The target is a chemotaxis protein from a Rhodospirillaceae bacterium.

Target sequence: MPKDNETFQNTVDTNPGDSVASNEEIVSAVATLREDVKKIEQVAEEIKAIANQTNLLALNATIEAARAGDAGKGFAVVAGEVKQLSGLTSKATENVAVVLTEMSNQVDVLEGLV

Starting minibinder sequence: MSSSSSEELREELKAVLRSQARSLKRDAKERLERIKARVDEEAEKHDDPAARSIRDDLDKLGDLIDRFLELLEGLADS

Folding the sequences together gives this model.
């Protein structure tokens, strides 16, 4: 008795509907993107936390130098520069969220939800 | 709307993400190195004990920014 595994395999391989991207696959891709954006937002929050800590250290150093009559004014500049660095990451995070919104809008148009 | 048009939009949006990552990497890393140099300069002038703590935080910020850029580039390449 010869092997007949080829009959079942041939029937399954001729189903063309599975080869076309569907709106459900696009929606799933947007959900994956949303998950990735959440990871990026978490790192941005860690950057904000360290930046706030560094700002406080730099401002305290400036205050203690003023109390001692010493020159610590350079650390006030450091605090300002650290704030700008944190702002750069926040803006990058906002730009990524805009990309997600644009992709979600295209999915809504494809599904006739708009 | 065809799947080809949706794929073209996604690739265009990924290119925007790559451009954002490249710009942030240049601007953030250059700024971070200038800040570190300024802290080191102030520490040498005034022997300020806070300089080590600030320098340690700047090193942590550099590591976190590197991780942020890796995630952003990974998103753009997916």
């Amino acid at each position: 008795m010869p092997k007949d595994n080829e009959t079942f395999q041939n029937t399954v391989d001729t189903n063309p509907g599975d080869s076309v991207a569907s709106n459900e696959e696009i929606v799933s891709a947007v959900a994956t993107l949303r998950e990735d954006v959440k990871k990026i937002e978490q790192v941005a929050e860690e950057i904000k936390a360290i930046a706030n800590q560094t700002n406080l250290l730099a401002l305290n150093a400036t205050i203690e130098a003023a109390r001692a009559g010493d020159a610590g004014k350079g650390f006030a500049v450091v605090a300002g520069e650290v704030k700008q660095l944190s702002g750069l990451t926040s803006k990058a995070t906002e730009n990524v969220a805009v990309v997600l919104t644009e992709m979600s809008n295209q999915v809504d148009v494809l599904e006739g939800l708009v | 709307m065809s799947s080809s048009s949706s794929e073209e939009l996604r690739e265009e949006l990924k290119a925007v993400l790559r451009s954002q990552a490249r710009s942030l990497k240049r601007d953030a890393k250059e700024r971070l190195e200038r800040i570190k140099a300024r802290v080191d300069e102030e520490a040498e002038k005034h022997d300020d004990p806070a300089a080590r703590s600030i320098r340690d935080d700047l090193d942590k910020l550099g590591d976190l920014i590197d991780r942020f850029l890796e995630l952003l580039e990974g998103l753009a390449d997916s």

All structures and outcomes here are computed predictions, and none has been checked at the bench.

## Step 1: R31Q

On the binder's first helix, R31 forms a salt bridge with the target's E81 and a hydrogen bond with its Q84. Swapping it for glutamine is predicted to be harmless but no help, so the starting design remains the parent sequence, the best so far and the base for the next swap. Q31 still bonds to Q84 and now also to the backbone of E81, which suggests the salt bridge is dispensable.

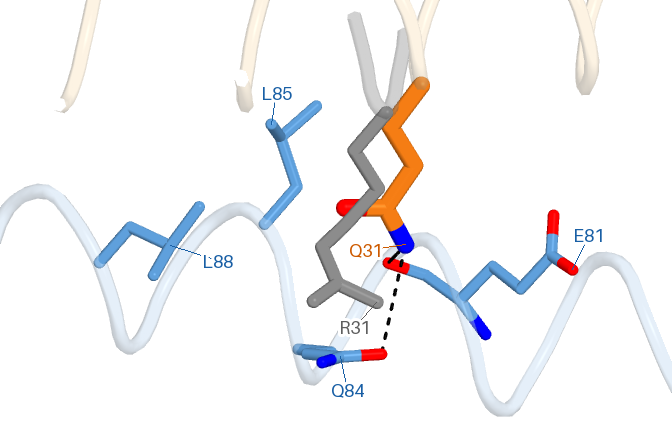
R31Q, with the old side chain in gray, the new one in orange, and target residues E81, Q84, L85 and L88 in blue. Here and below, any dashes link polar atoms that lie close in one sampled model; the text goes by what most predictions agree on, which may be fewer bonds.

## Step 2: I54Y

Binder I54, on the second helix, nestles against target L57, A58 and F75. Tyrosine in its place is expected to reduce affinity sharply. The prediction yields no reliable bound arrangement, so there are no new contacts to read. A large ring with a polar tip may simply not fit this nonpolar patch.

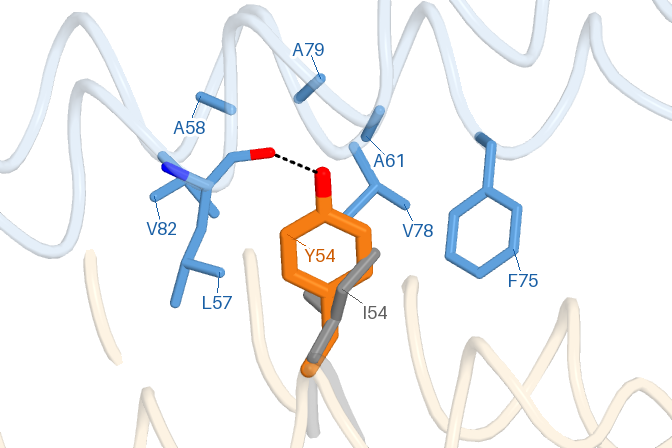
I54Y among target residues including L57, A58 and F75.

## Step 3: L13I

This swap replaces first-helix L13, which rests on target V99 and M103, with its isomer isoleucine. It comes out behind in the prediction. I13 touches the same residues, so the contacts don't explain the loss, though branching next to the backbone may suit the helix less well.

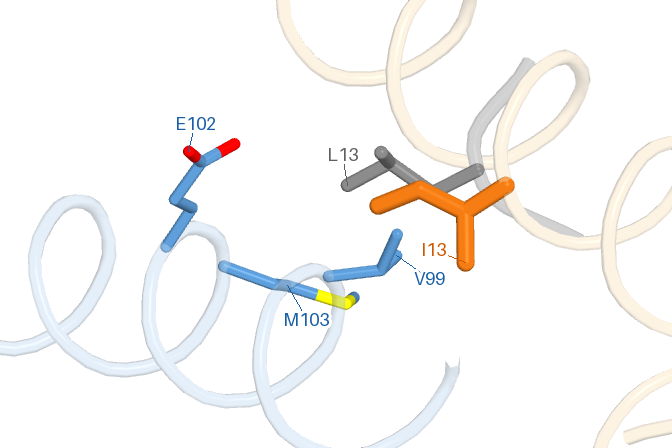
L13I beside target V99, E102 and M103.

## Step 4: L64W

Midway along the second helix, L64 lies across target E46, I47 and I50. Enlarging it to tryptophan is predicted to be harmful. W64 keeps those partners and finds no others, leaving the cause unclear. Perhaps the broad ring sits awkwardly on a surface that leucine already covers.

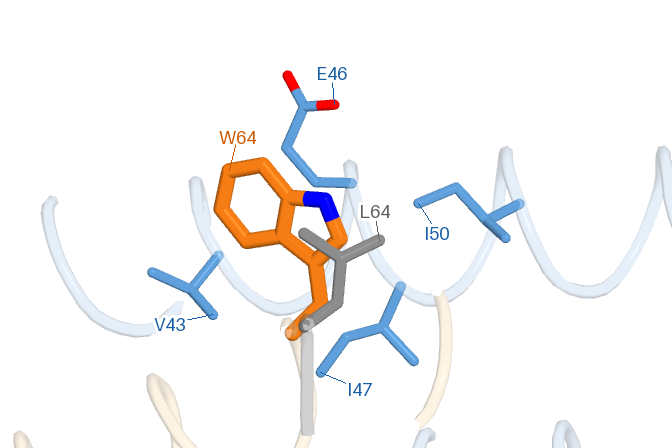
L64W with target V43, E46, I47 and I50.

## Step 5: L24D

First-helix L24 leans on target L88, and here it becomes aspartate. The variant falls far behind the parent sequence in the prediction. D24 only grazes target A92, and binder K60 loses touch with target I50. The likely trouble is trading a hydrophobic contact for a short, charged group that prefers water.

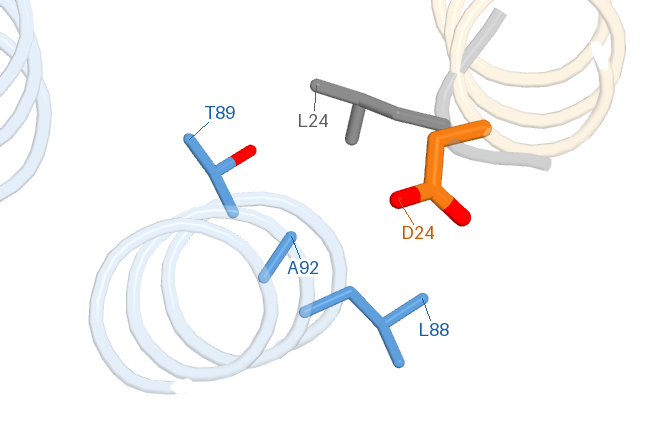
L24D near target L88, T89 and A92.

## Step 6: L58E

L58, on the second helix, only brushes target V82. Changing it to glutamate is expected to reduce affinity. E58 makes no lasting contact with the target, although binder R34 gains a salt bridge to target E81 and binder I54 reaches target T54. Those gains may not repay the cost of putting a charge near a nonpolar surface.

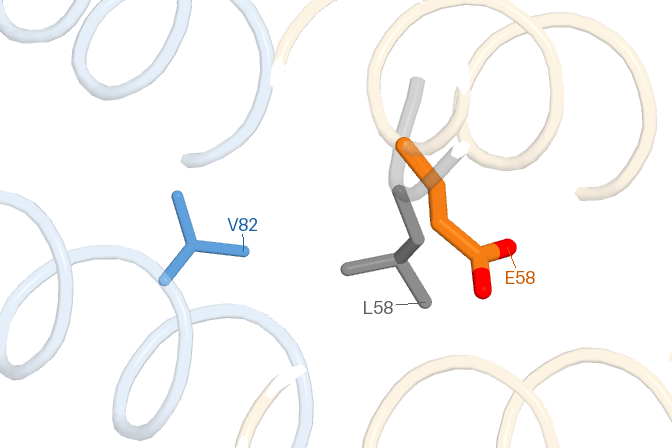
L58E and target V82.

## Step 7: L72F

Toward the end of the second helix, L72 lightly touches target I40 and V96. A swap to phenylalanine is predicted to be very harmful. F72 finds no stable partner on the target, and a new salt bridge from binder R67 to target E46 doesn't make up for it. The rigid ring probably cannot settle where leucine does.

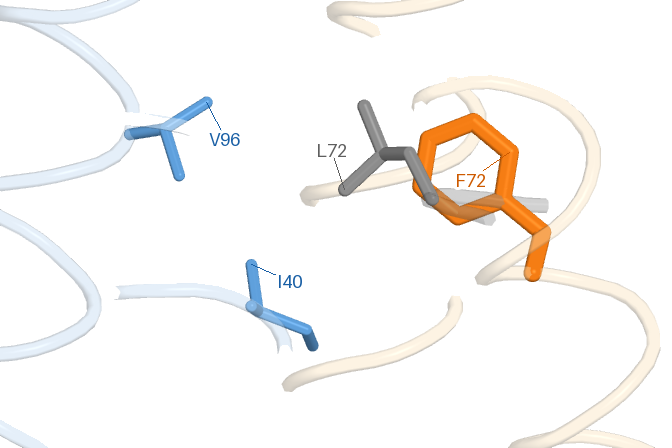
L72F alongside target I40 and V96.

## Step 8: R31K

Lysine now replaces binder R31, keeping the positive charge of the residue that bonds to target E81 and Q84. The prediction is about level, and the parent sequence stays. K31 merely skims target E81, Q84, L85 and L88, another sign that arginine's polar bonds contribute little here.

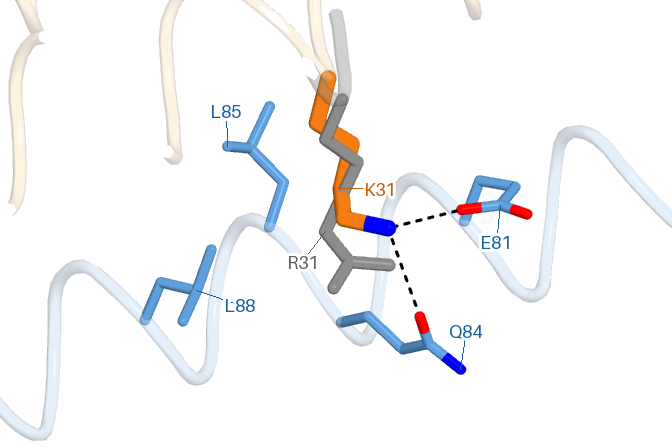
R31K with target E81, Q84, L85 and L88.

## Step 9: F68H

The ring of second-helix F68 sits among target I40, V43, I47 and A92. Histidine, a smaller and more polar ring, is expected to reduce affinity greatly.

H68 retains only I47, and the binder shifts on the target. Binder L13, L61 and L72 find new partners, while binder I54, K60 and L64 let go of target L57, I50 and E46, respectively. Phenylalanine appears to be a hydrophobic anchor that holds the binder in register.

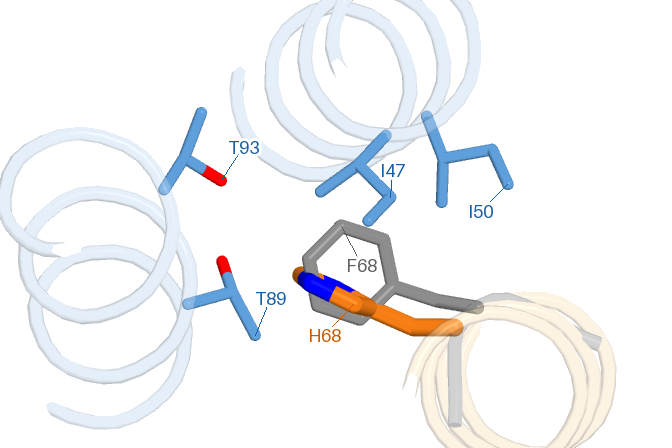
F68H near target I47, I50, T89 and T93, with the old binder overlaid on the new pose.

## Step 10: L71F

One helical turn farther on, binder L71 contacts target K39, I40 and V43. With phenylalanine there, the design comes out behind in the prediction. F71 keeps only V43, and nearby binder L75 parts from target L33. The extra bulk may stop this end of the helix from lying snugly.

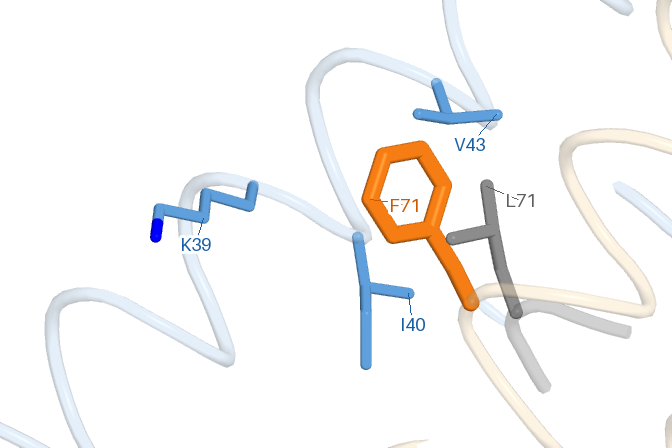
L71F next to target K39, I40 and V43.

## Step 11: R31H

Binder R31, the partner of target E81 and Q84, becomes histidine. This swap is predicted to be harmful. H31 rests against E81 without the salt bridge or hydrogen bond. Lysine gives up those bonds at no apparent cost, so the likelier problem is shape: a short, stiff ring where flexible side chains are tolerated.

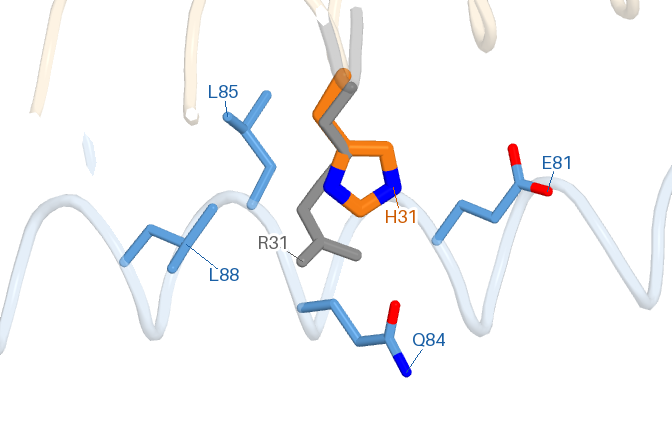
R31H beside target E81, Q84, L85 and L88.

## Step 12: I35T

First-helix I35 presses against target V78 and E81. Swapping it for the smaller, more polar threonine is expected to enhance affinity, and I35T joins the parent sequence.

T35 sits against target V82 and L85 instead. The second helix also engages more fully, with binder L58, I65 and L72 settling onto target V82, T89 and V96, respectively. No hydrogen bond from threonine to the target appears, so a plausible reading is that less bulk here lets both helices seat more closely.

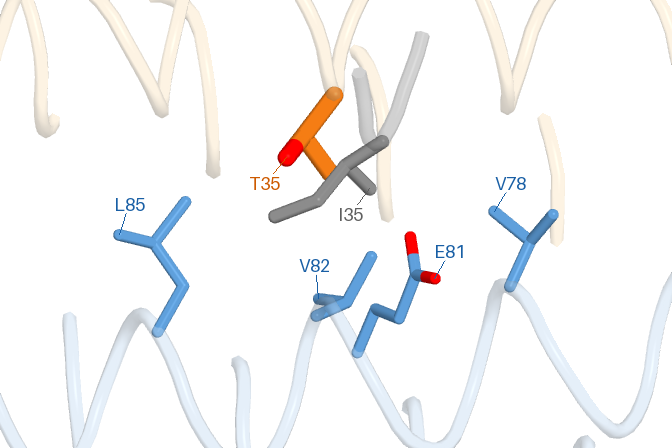
I35T with target V78, E81, V82 and L85.

## Step 13: L71I

In the new parent sequence, L71 touches target K39 and I40. Isoleucine at this position lands far behind in the prediction. I71 keeps both partners, but binder L72 loses target I40, while binder I54 gains target F75. These changes hardly explain so large a drop. Together with L71F, the result suggests that leucine's particular shape matters here.

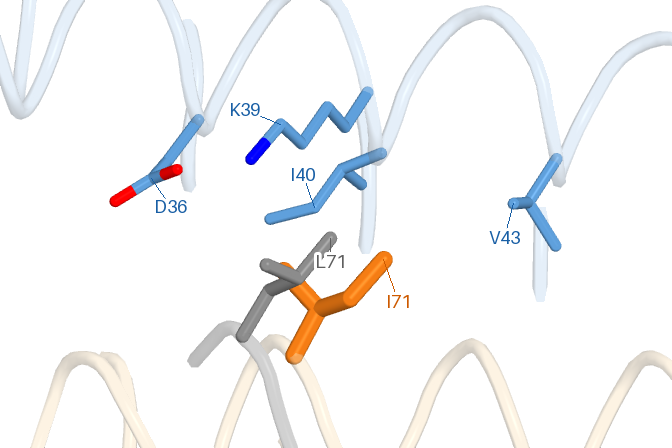
L71I near target D36, K39, I40 and V43.

## Step 14: I65V

Second-helix I65 now rests on target T89. Trimming it by one carbon to valine is expected to reduce affinity. V65 makes only glancing contact with target I47 and T89, so it is probably too short to fill the space.

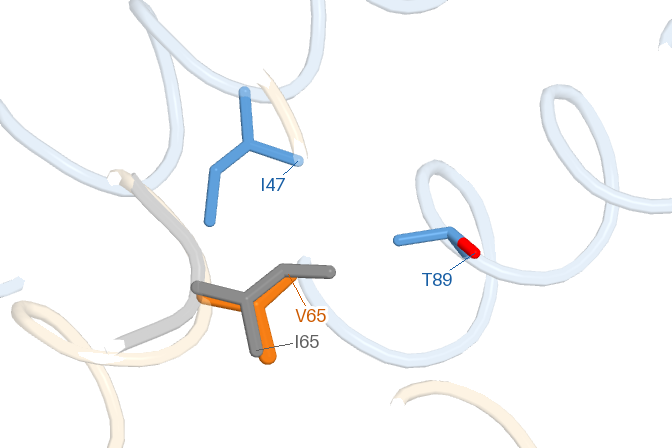
I65V with target I47 and T89.

## Step 15: L72R

Binder L72, now seated against target I40 and V96, is swapped for arginine. The change is predicted to be severely harmful. No dependable model of the complex emerges, so the reason can only be inferred: a long, charged side chain would be costly to bury between hydrophobic residues.

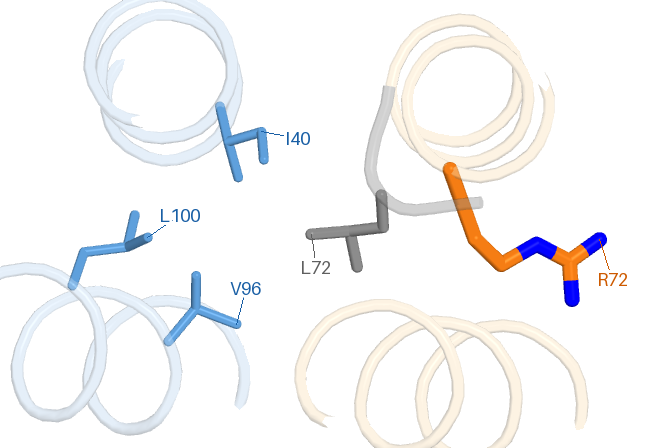
L72R by target I40, V96 and L100.

## Step 16: I54V

Binder I54 contacts target L57 and V82 in the current parent sequence. Shortening it to valine leaves the design behind in the prediction.

V54 holds only L57. Binder T35 also loses target V82 and L85, and binder R38 loses its salt bridge to target E81. Binder L13 and V16 gain contacts, but binder E12 ends up near the like-charged target E102. With tyrosine also faring poorly, position 54 seems to need a medium-sized hydrophobic side chain.

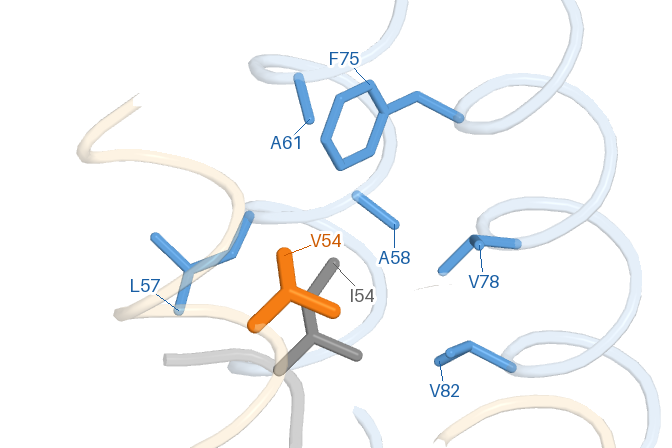
I54V among target residues including L57, F75 and V82.

## Step 17: L9Q

Near the start of the first helix, L9 lies against target Q106. Replacing it with glutamine is predicted to be helpful, and L9Q is carried forward alongside I35T. Q9 forms a hydrogen bond with Q106, although binder L71 loses contact with target K39. An amide probably suits this polar neighbor better than leucine, whose side chain cannot hydrogen-bond.

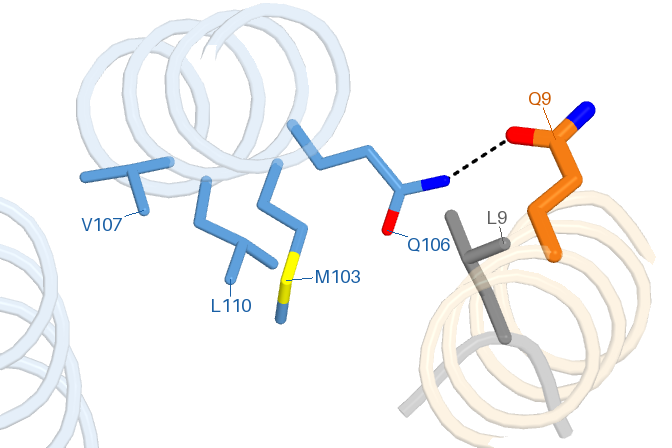
L9Q with target M103, Q106, V107 and L110.

## Step 18: L17I

First-helix L17 touches target V99 and M103. A swap to isoleucine is expected to leave affinity about unchanged, and it is not kept. I17 retains V99 alone, while binder L75 trades target M103 for V37. This position seems more forgiving of isoleucine than 13 or 71.

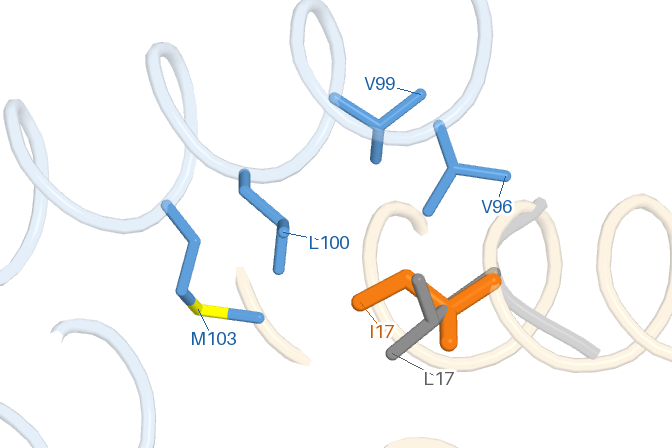
L17I beside target V96, V99, L100 and M103.

## Step 19: L64R

Binder L64 still spans target E46, I47 and I50, and this swap makes it arginine. The design comes out far behind in the prediction.

R64 forms a salt bridge with E46 and keeps I47, but gives up I50. Binder L13 and R31 gain contacts, while binder A28 loses target T89 and binder T35 loses target V82 and L85. The charge pairing apparently cannot offset the disturbed packing. As with tryptophan, a larger side chain seems to fit less well than leucine.

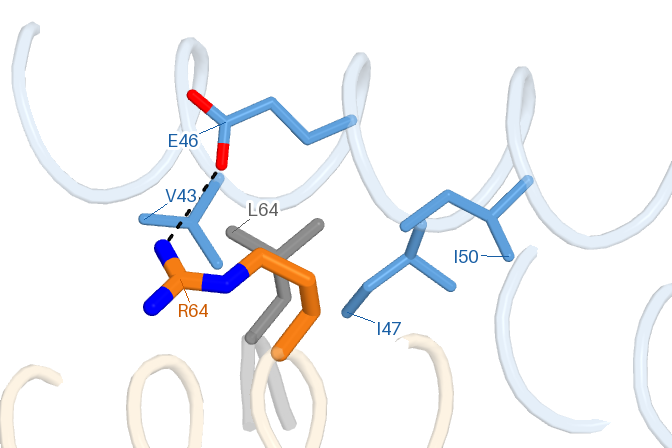
L64R near target V43, E46, I47 and I50.

## What this target wants

The best design carries L9Q and I35T, and it comes out far ahead of the start in the prediction, with a confidently modelled interface.

Final sequence: MSSSSSEEQREELKAVLRSQARSLKRDAKERLERTKARVDEEAEKHDDPAARSIRDDLDKLGDLIDRFLELLEGLADS

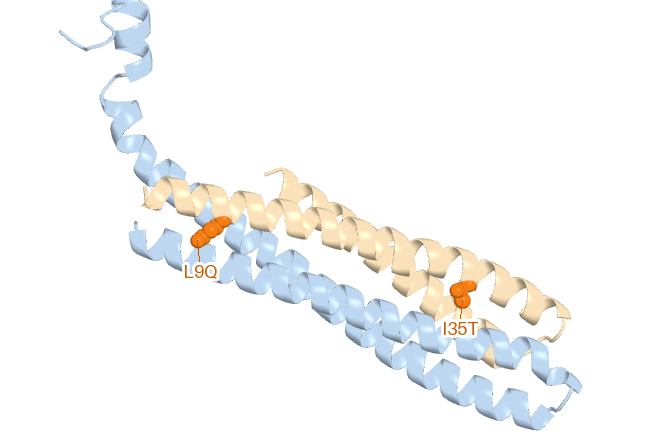
The final complex, with the target in pale blue, the binder in pale orange, and the side chains changed by L9Q and I35T as orange spheres.

The predictions favor a closely fitted hydrophobic stripe along the binder's second helix. Its apparent anchor is F68, which meets target I40, V43, A44, I47, T93 and V96. Around it, leucine is preferred at binder positions 64, 71 and 72, and isoleucine at 65. Binder I54 and L58 extend the stripe over target L57 and V82.

On the first helix, they favor a small threonine at 35, facing target V82 and L85, and a hydrogen-bonding glutamine at 9, facing target Q106. Leucine is preferred at 13 and 24, while 17 also accepts isoleucine and 31 tolerates flexible polar residues. Binder R38 pairs with target E81, and binder D57 bonds to target Q53 and T54, though no swap tests their importance.

The changes to avoid, by these predictions, are charges at binder positions 24, 58, 64 and 72, aromatic rings at 54, 64, 71 and 72, and histidine at 31 or 68. Even shortening binder I54 or I65 to valine, or turning L13 or L71 into isoleucine, is expected to reduce affinity, so a hydrophobic side chain also needs the shape that fits its spot.